# Designing a minibinder against a DUF86 protein

The target is a DUF86 domain-containing protein from Flavobacteriales.

Target sequence: MKNNTKIFLLHILESIEKLEEITATTSKNQFLENWIIQDAILKNFIVIGEAVANIDEEIKQKYSSVNWRGAKSMRNFIVHEYFSVDLNFVWETILETIPSFKKDLSTIIKDFD

Starting binder sequence: SEEEEEERKRRRRRTLVKALRRAARKDPEKAAAVAAAIEALDASPPGDPDTLKYVASVLERAFGDDDDDDDDPDLNQIQWMAFVLLSR

All structures here are computer models, and every binding outcome is a prediction drawn from them, not a measurement.

## Trial 1

Problem: The binder's loop residue D71 grazes target H80. Is D71G predicted to be beneficial, detrimental or neutral?

Solution: Neutral. Glycine makes no lasting contact, which suggests that the aspartate contributes little. The starting binder remains the working design.

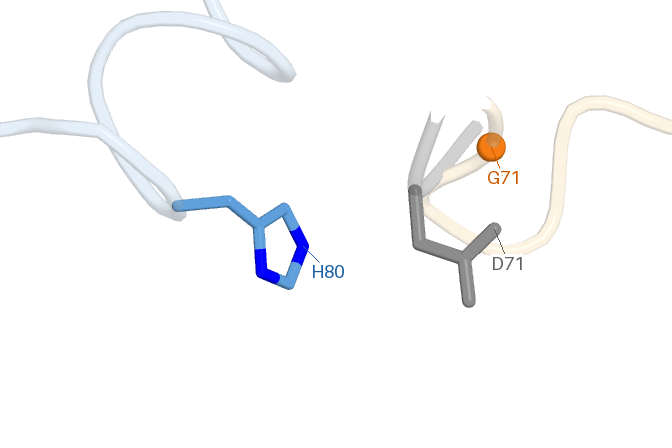
D71G near target H80, with the old side chain in gray, the new in orange and target residues in blue. In every panel, a dashed line is a polar contact in that particular model; a bond that most other predictions lack is treated as absent in the text.

## Trial 2

Problem: W80, in the binder's fourth helix, nestles against target F45, M74, F77, I78, F89 and V90 and hydrogen-bonds to T93. Does W80Y make the binder less effective?

Solution: Yes, it is predicted to bind far less effectively, and the change is dropped. The model finds no reliable binding arrangement, so tyrosine's contacts are unknown. Its single ring probably cannot fill this hydrophobic site and supply the hydrogen bond as the larger indole does.

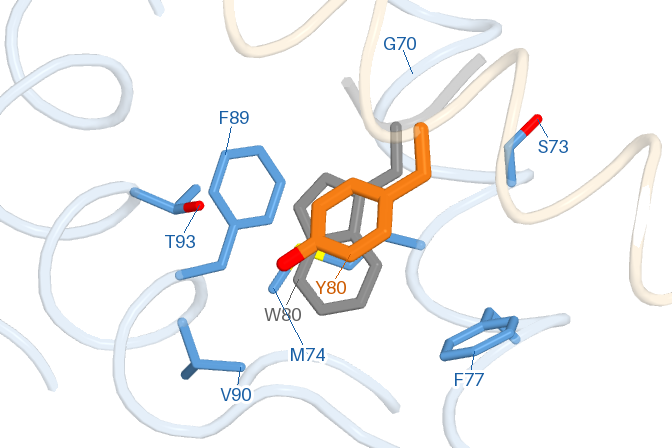
W80Y with target G70, S73, M74, F77, F89, V90 and T93.

## Trial 3

Problem: L86, in the binder's fourth helix, has no stable contact with the target. Could L86V cost the binder some grip?

Solution: No, the predicted grip stays about as before. Valine also makes no lasting contact, and binder S87 loses its hydrogen bond to the backbone of target E96 at no evident cost. L86 stays.

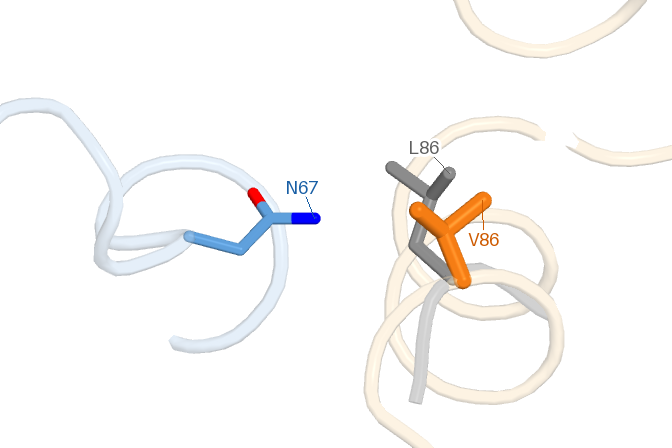
L86V near target N67.

## Trial 4

Problem: Would D71S, replacing the binder aspartate that brushes target H80, hurt binding?

Solution: No real effect is predicted. Serine brushes H80 too. Binder R11 gains a salt bridge to target E92, and binder Q79 a hydrogen bond to target S73, but neither brings a clear benefit. D71 stays.

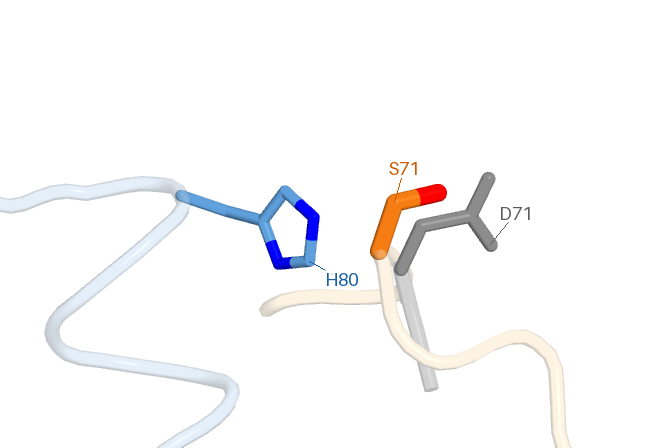
D71S beside target H80.

## Trial 5

Problem: The binder's N76, in the fourth helix, rests against the target's S73, N76 and F77. Does N76S leave binding better or worse?

Solution: Neither; predicted binding is about equal. The shorter serine keeps target N76 and F77 but loses S73, while binder F83 picks up target M74. Asparagine's extra reach seems dispensable, though the working design keeps it.

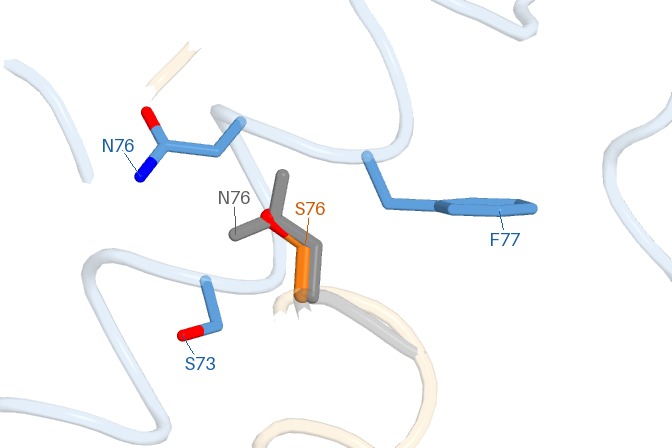
Binder N76S with target S73, N76 and F77.

## Trial 6

Problem: The binder's loop residue D70 lies against target N76. Would D70Q count as an affinity-maturing change?

Solution: No, predicted affinity stays flat. Glutamine keeps the contact, so a negative charge appears unnecessary here. Binder R8 loses its salt bridge to target E92 without apparent penalty. D70 stays.

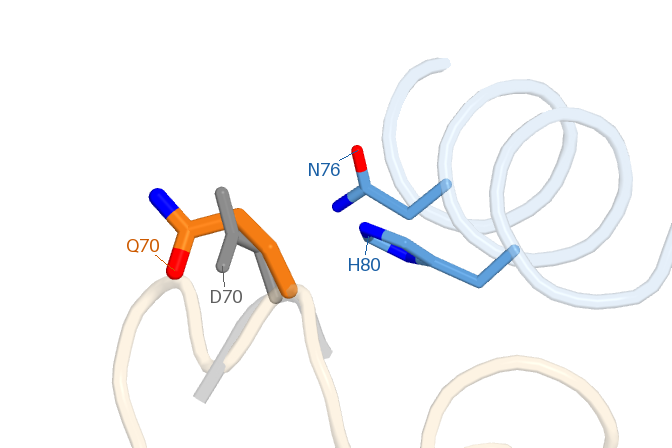
D70Q with target N76 and H80.

## Trial 7

Problem: D70K reverses the charge of that same binder residue beside target N76. Which label fits: beneficial, detrimental or neutral?

Solution: Neutral, by prediction. K70 meets target N76 through a backbone hydrogen bond. With acidic, uncharged and basic residues all faring alike, the side chain probably matters little. The change is set aside.

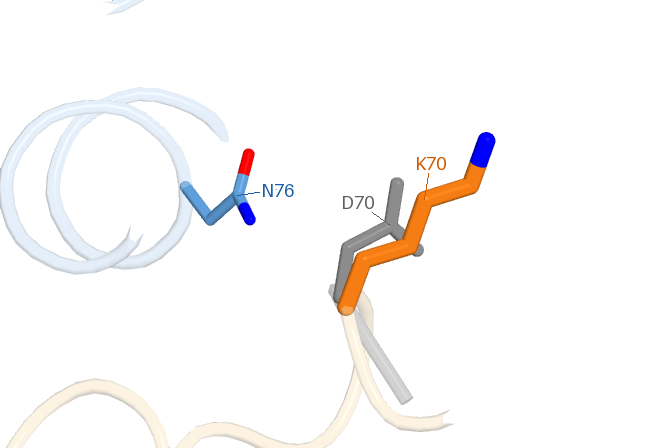
D70K beside target N76.

## Trial 8

Problem: Q79, in the binder's fourth helix, leans on target R69 and S73. Does Q79L render the binder less effective?

Solution: No, it is predicted to be about equally effective. Leucine keeps only S73. Binder D69 gains a salt bridge to target K72, and binder N76 a hydrogen bond to target S73. Meanwhile binder R8 loses its bridge to target E92, and binder S87 its hydrogen bonds to target E96 and T97. These shifts may cancel out. Q79 stays.

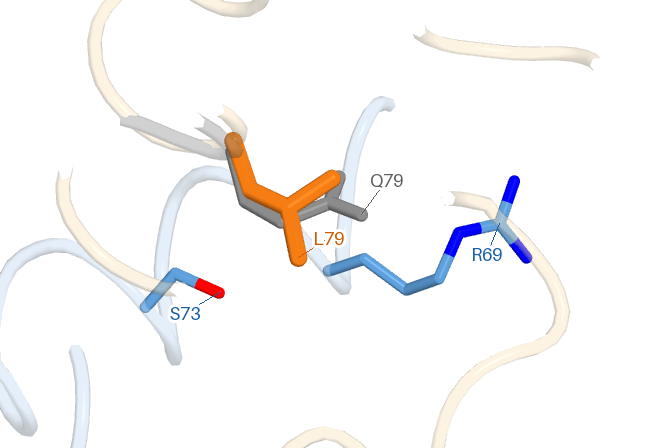
Q79L with target R69 and S73.

## Trial 9

Problem: E60, in the binder's third helix, only just reaches target R69. Could E60N loosen the grip?

Solution: No, the modelled grip is much the same. Asparagine is shorter and uncharged, and holds no lasting contact, so the original pairing is probably too marginal to matter. E60 stays.

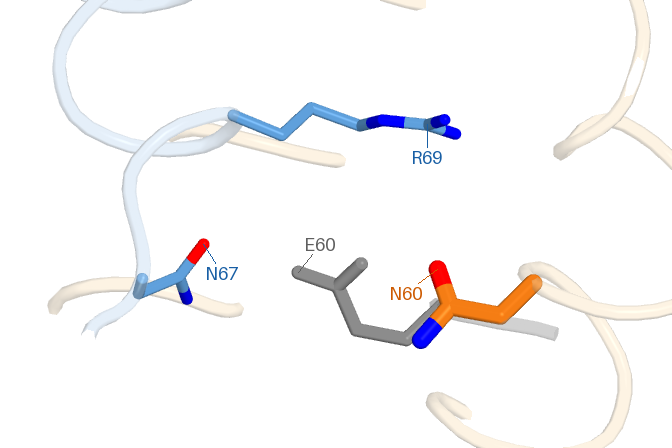
E60N near target N67 and R69.

## Trial 10

Problem: Would N76D, at the binder position touching target S73, N76 and F77, hurt how the binder sticks?

Solution: No, the prediction shows no real effect. Aspartate, similar in shape to asparagine, keeps S73 and F77 but loses target N76. Like serine, it suggests that several small polar residues fit here. The change is not kept.

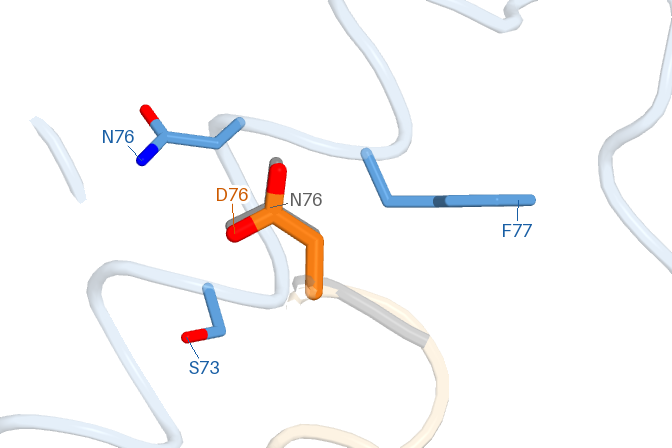
Binder N76D with target S73, N76 and F77.

## Trial 11

Problem: R8, in the binder's first helix, forms a salt bridge with target E92. Is binding better or worse with R8V?

Solution: Neither; it is computed to be about equal. Valine only skims E92, so this bridge seems to add little, perhaps because binder R12 also pairs with E92. The working design is still the starting binder.

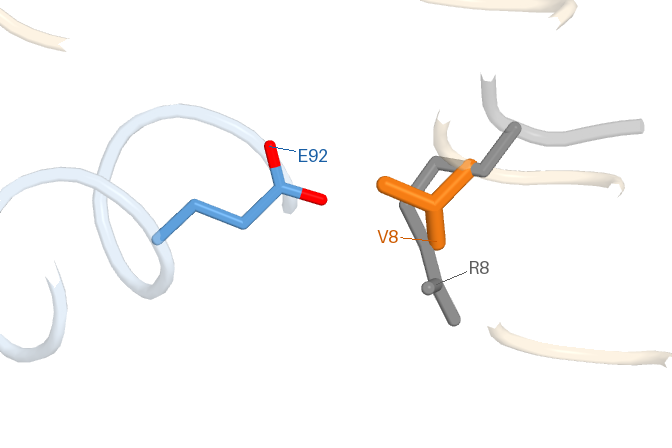
R8V near target E92.

## Trial 12

Problem: F83, in the binder's fourth helix, sits against target N67, G70, A71, T97 and F101. Would F83W mature affinity?

Solution: Yes, predicted affinity rises. Tryptophan keeps those neighbors and also reaches target M74. The small target residues G70 and A71 probably leave room for the larger ring to bury more surface, outweighing the loss of binder S87's hydrogen bonds to target E96 and T97. F83W joins the working design.

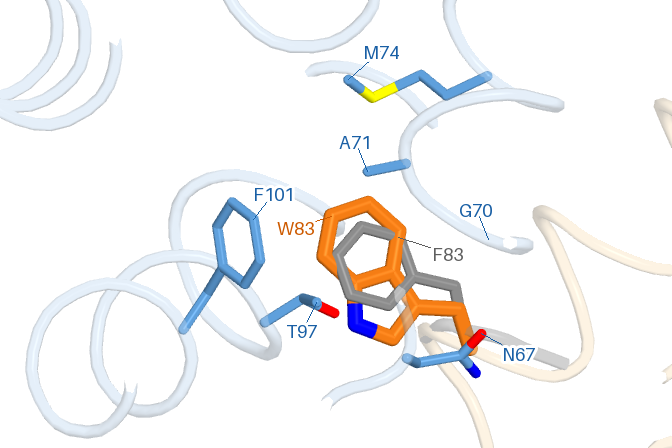
F83W with target N67, G70, A71, M74, T97 and F101.

## Trial 13

Problem: With W83 in place, binder R8 lies against target N88 and close to the like charge of target K28. Is R8K beneficial, detrimental or neutral?

Solution: It is predicted to be beneficial. Lysine rests against target E92 and forms a salt bridge with E96, which binder R12 now pairs with too. Trading a repulsive neighbor for acidic partners likely explains the gain. R8K is carried forward with F83W.

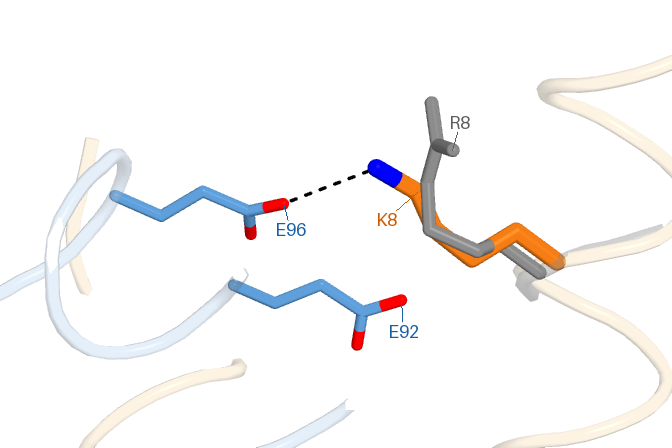
R8K with target E92 and E96, the old binder laid onto the new pose.

## Trial 14

Problem: In the working design with K8 and W83, binder Q79 still touches target R69 and S73. Does Q79L make this binder less effective?

Solution: Yes, it is predicted to be less effective. Leucine keeps both contacts. Binder R11 gains a salt bridge to target D86, and binder D66 a backbone hydrogen bond to target R69, but binder R12 loses its bridge to target E96. That loss may matter, since the bridge is absent from the starting design, where the same change is neutral. Q79 stays.

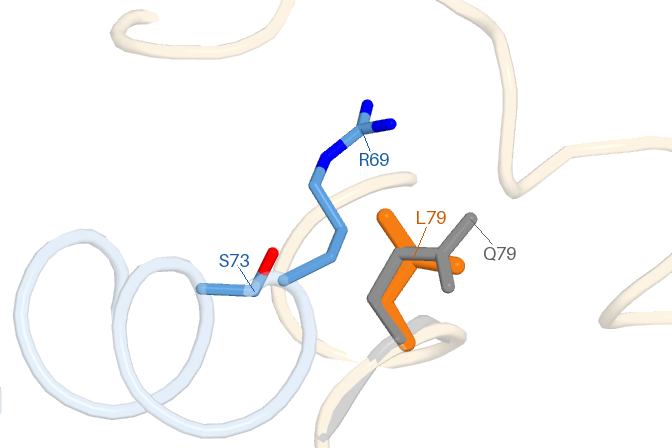
Q79L with target R69 and S73.

## Trial 15

Problem: Binder D71 now has no lasting contact with the target. Could D71S cost this working design some grip?

Solution: No, the expected grip is about unchanged. Serine grazes target H80, and target R69 switches its salt bridge from binder D69 to binder E60, plausibly an even trade. D71 stays.

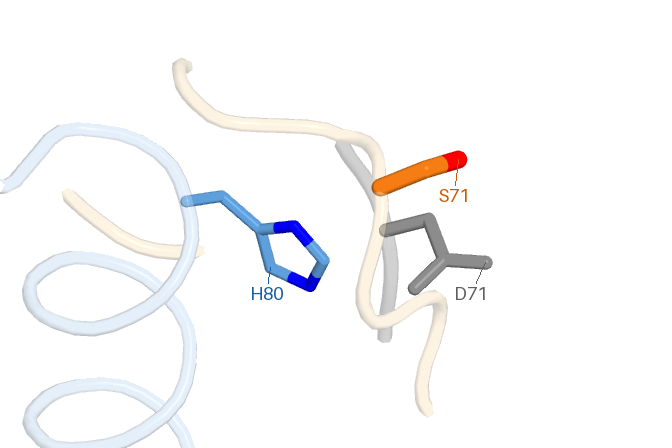
D71S beside target H80.

## Trial 16

Problem: R12, in the binder's first helix, forms salt bridges with target E92 and E96. Would R12I hurt binding?

Solution: Yes, it is predicted to hurt. Isoleucine makes no stable contact, binder K8 moves its bridge from target E96 to E92, and binder D69 loses its bridge to target R69. A short, uncharged side chain probably leaves the acidic patch less well matched. R12 stays.

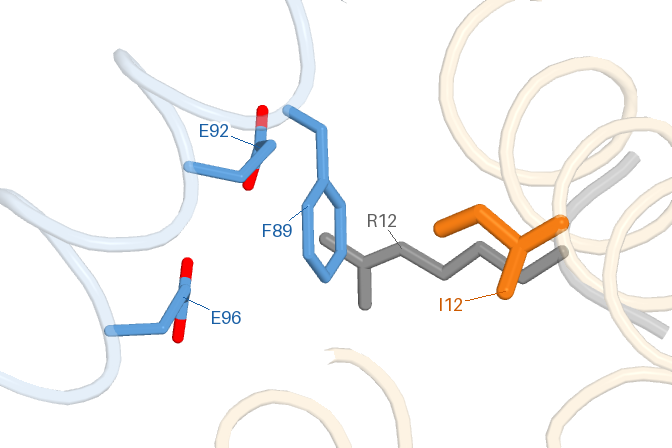
R12I with target F89, E92 and E96.

## The final design

The best design carries F83W and R8K. It is predicted to bind far better than the starting binder, with a confidently modelled interface.

Final binder sequence: SEEEEEEKKRRRRRTLVKALRRAARKDPEKAAAVAAAIEALDASPPGDPDTLKYVASVLERAFGDDDDDDDDPDLNQIQWMAWVLLSR

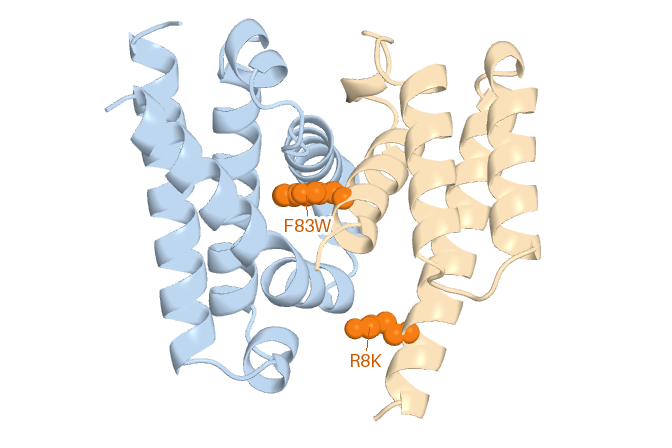
The final complex, with the target in pale blue, the binder in pale orange and the side chains that differ from the start as orange spheres.

## What the target wants from a binder

The predictions favor large aromatic side chains on the binder's fourth helix. Tryptophan at 80 covers the target's hydrophobic site around M74, F77 and F89 and hydrogen-bonds to T93. Tryptophan at 83 lies over target G70 and A71 and reaches M74 and F101. Binder P73, Q77, M81 and V84 add contacts around target F77 and F89, though no trial tests them.

They also favor positive charge on the first helix, facing target E92 and E96. Arginine suits binder position 12, and lysine does better than arginine at 8 once W83 is present. At binder position 79, beside target R69 and S73, glutamine is the safer choice.

The changes to avoid, according to the models, are tyrosine at 80, isoleucine at 12 and, alongside K8 and W83, leucine at 79. Binder positions 60, 70, 71, 76 and 86 tolerate the substitutions tried but show no predicted gain from them.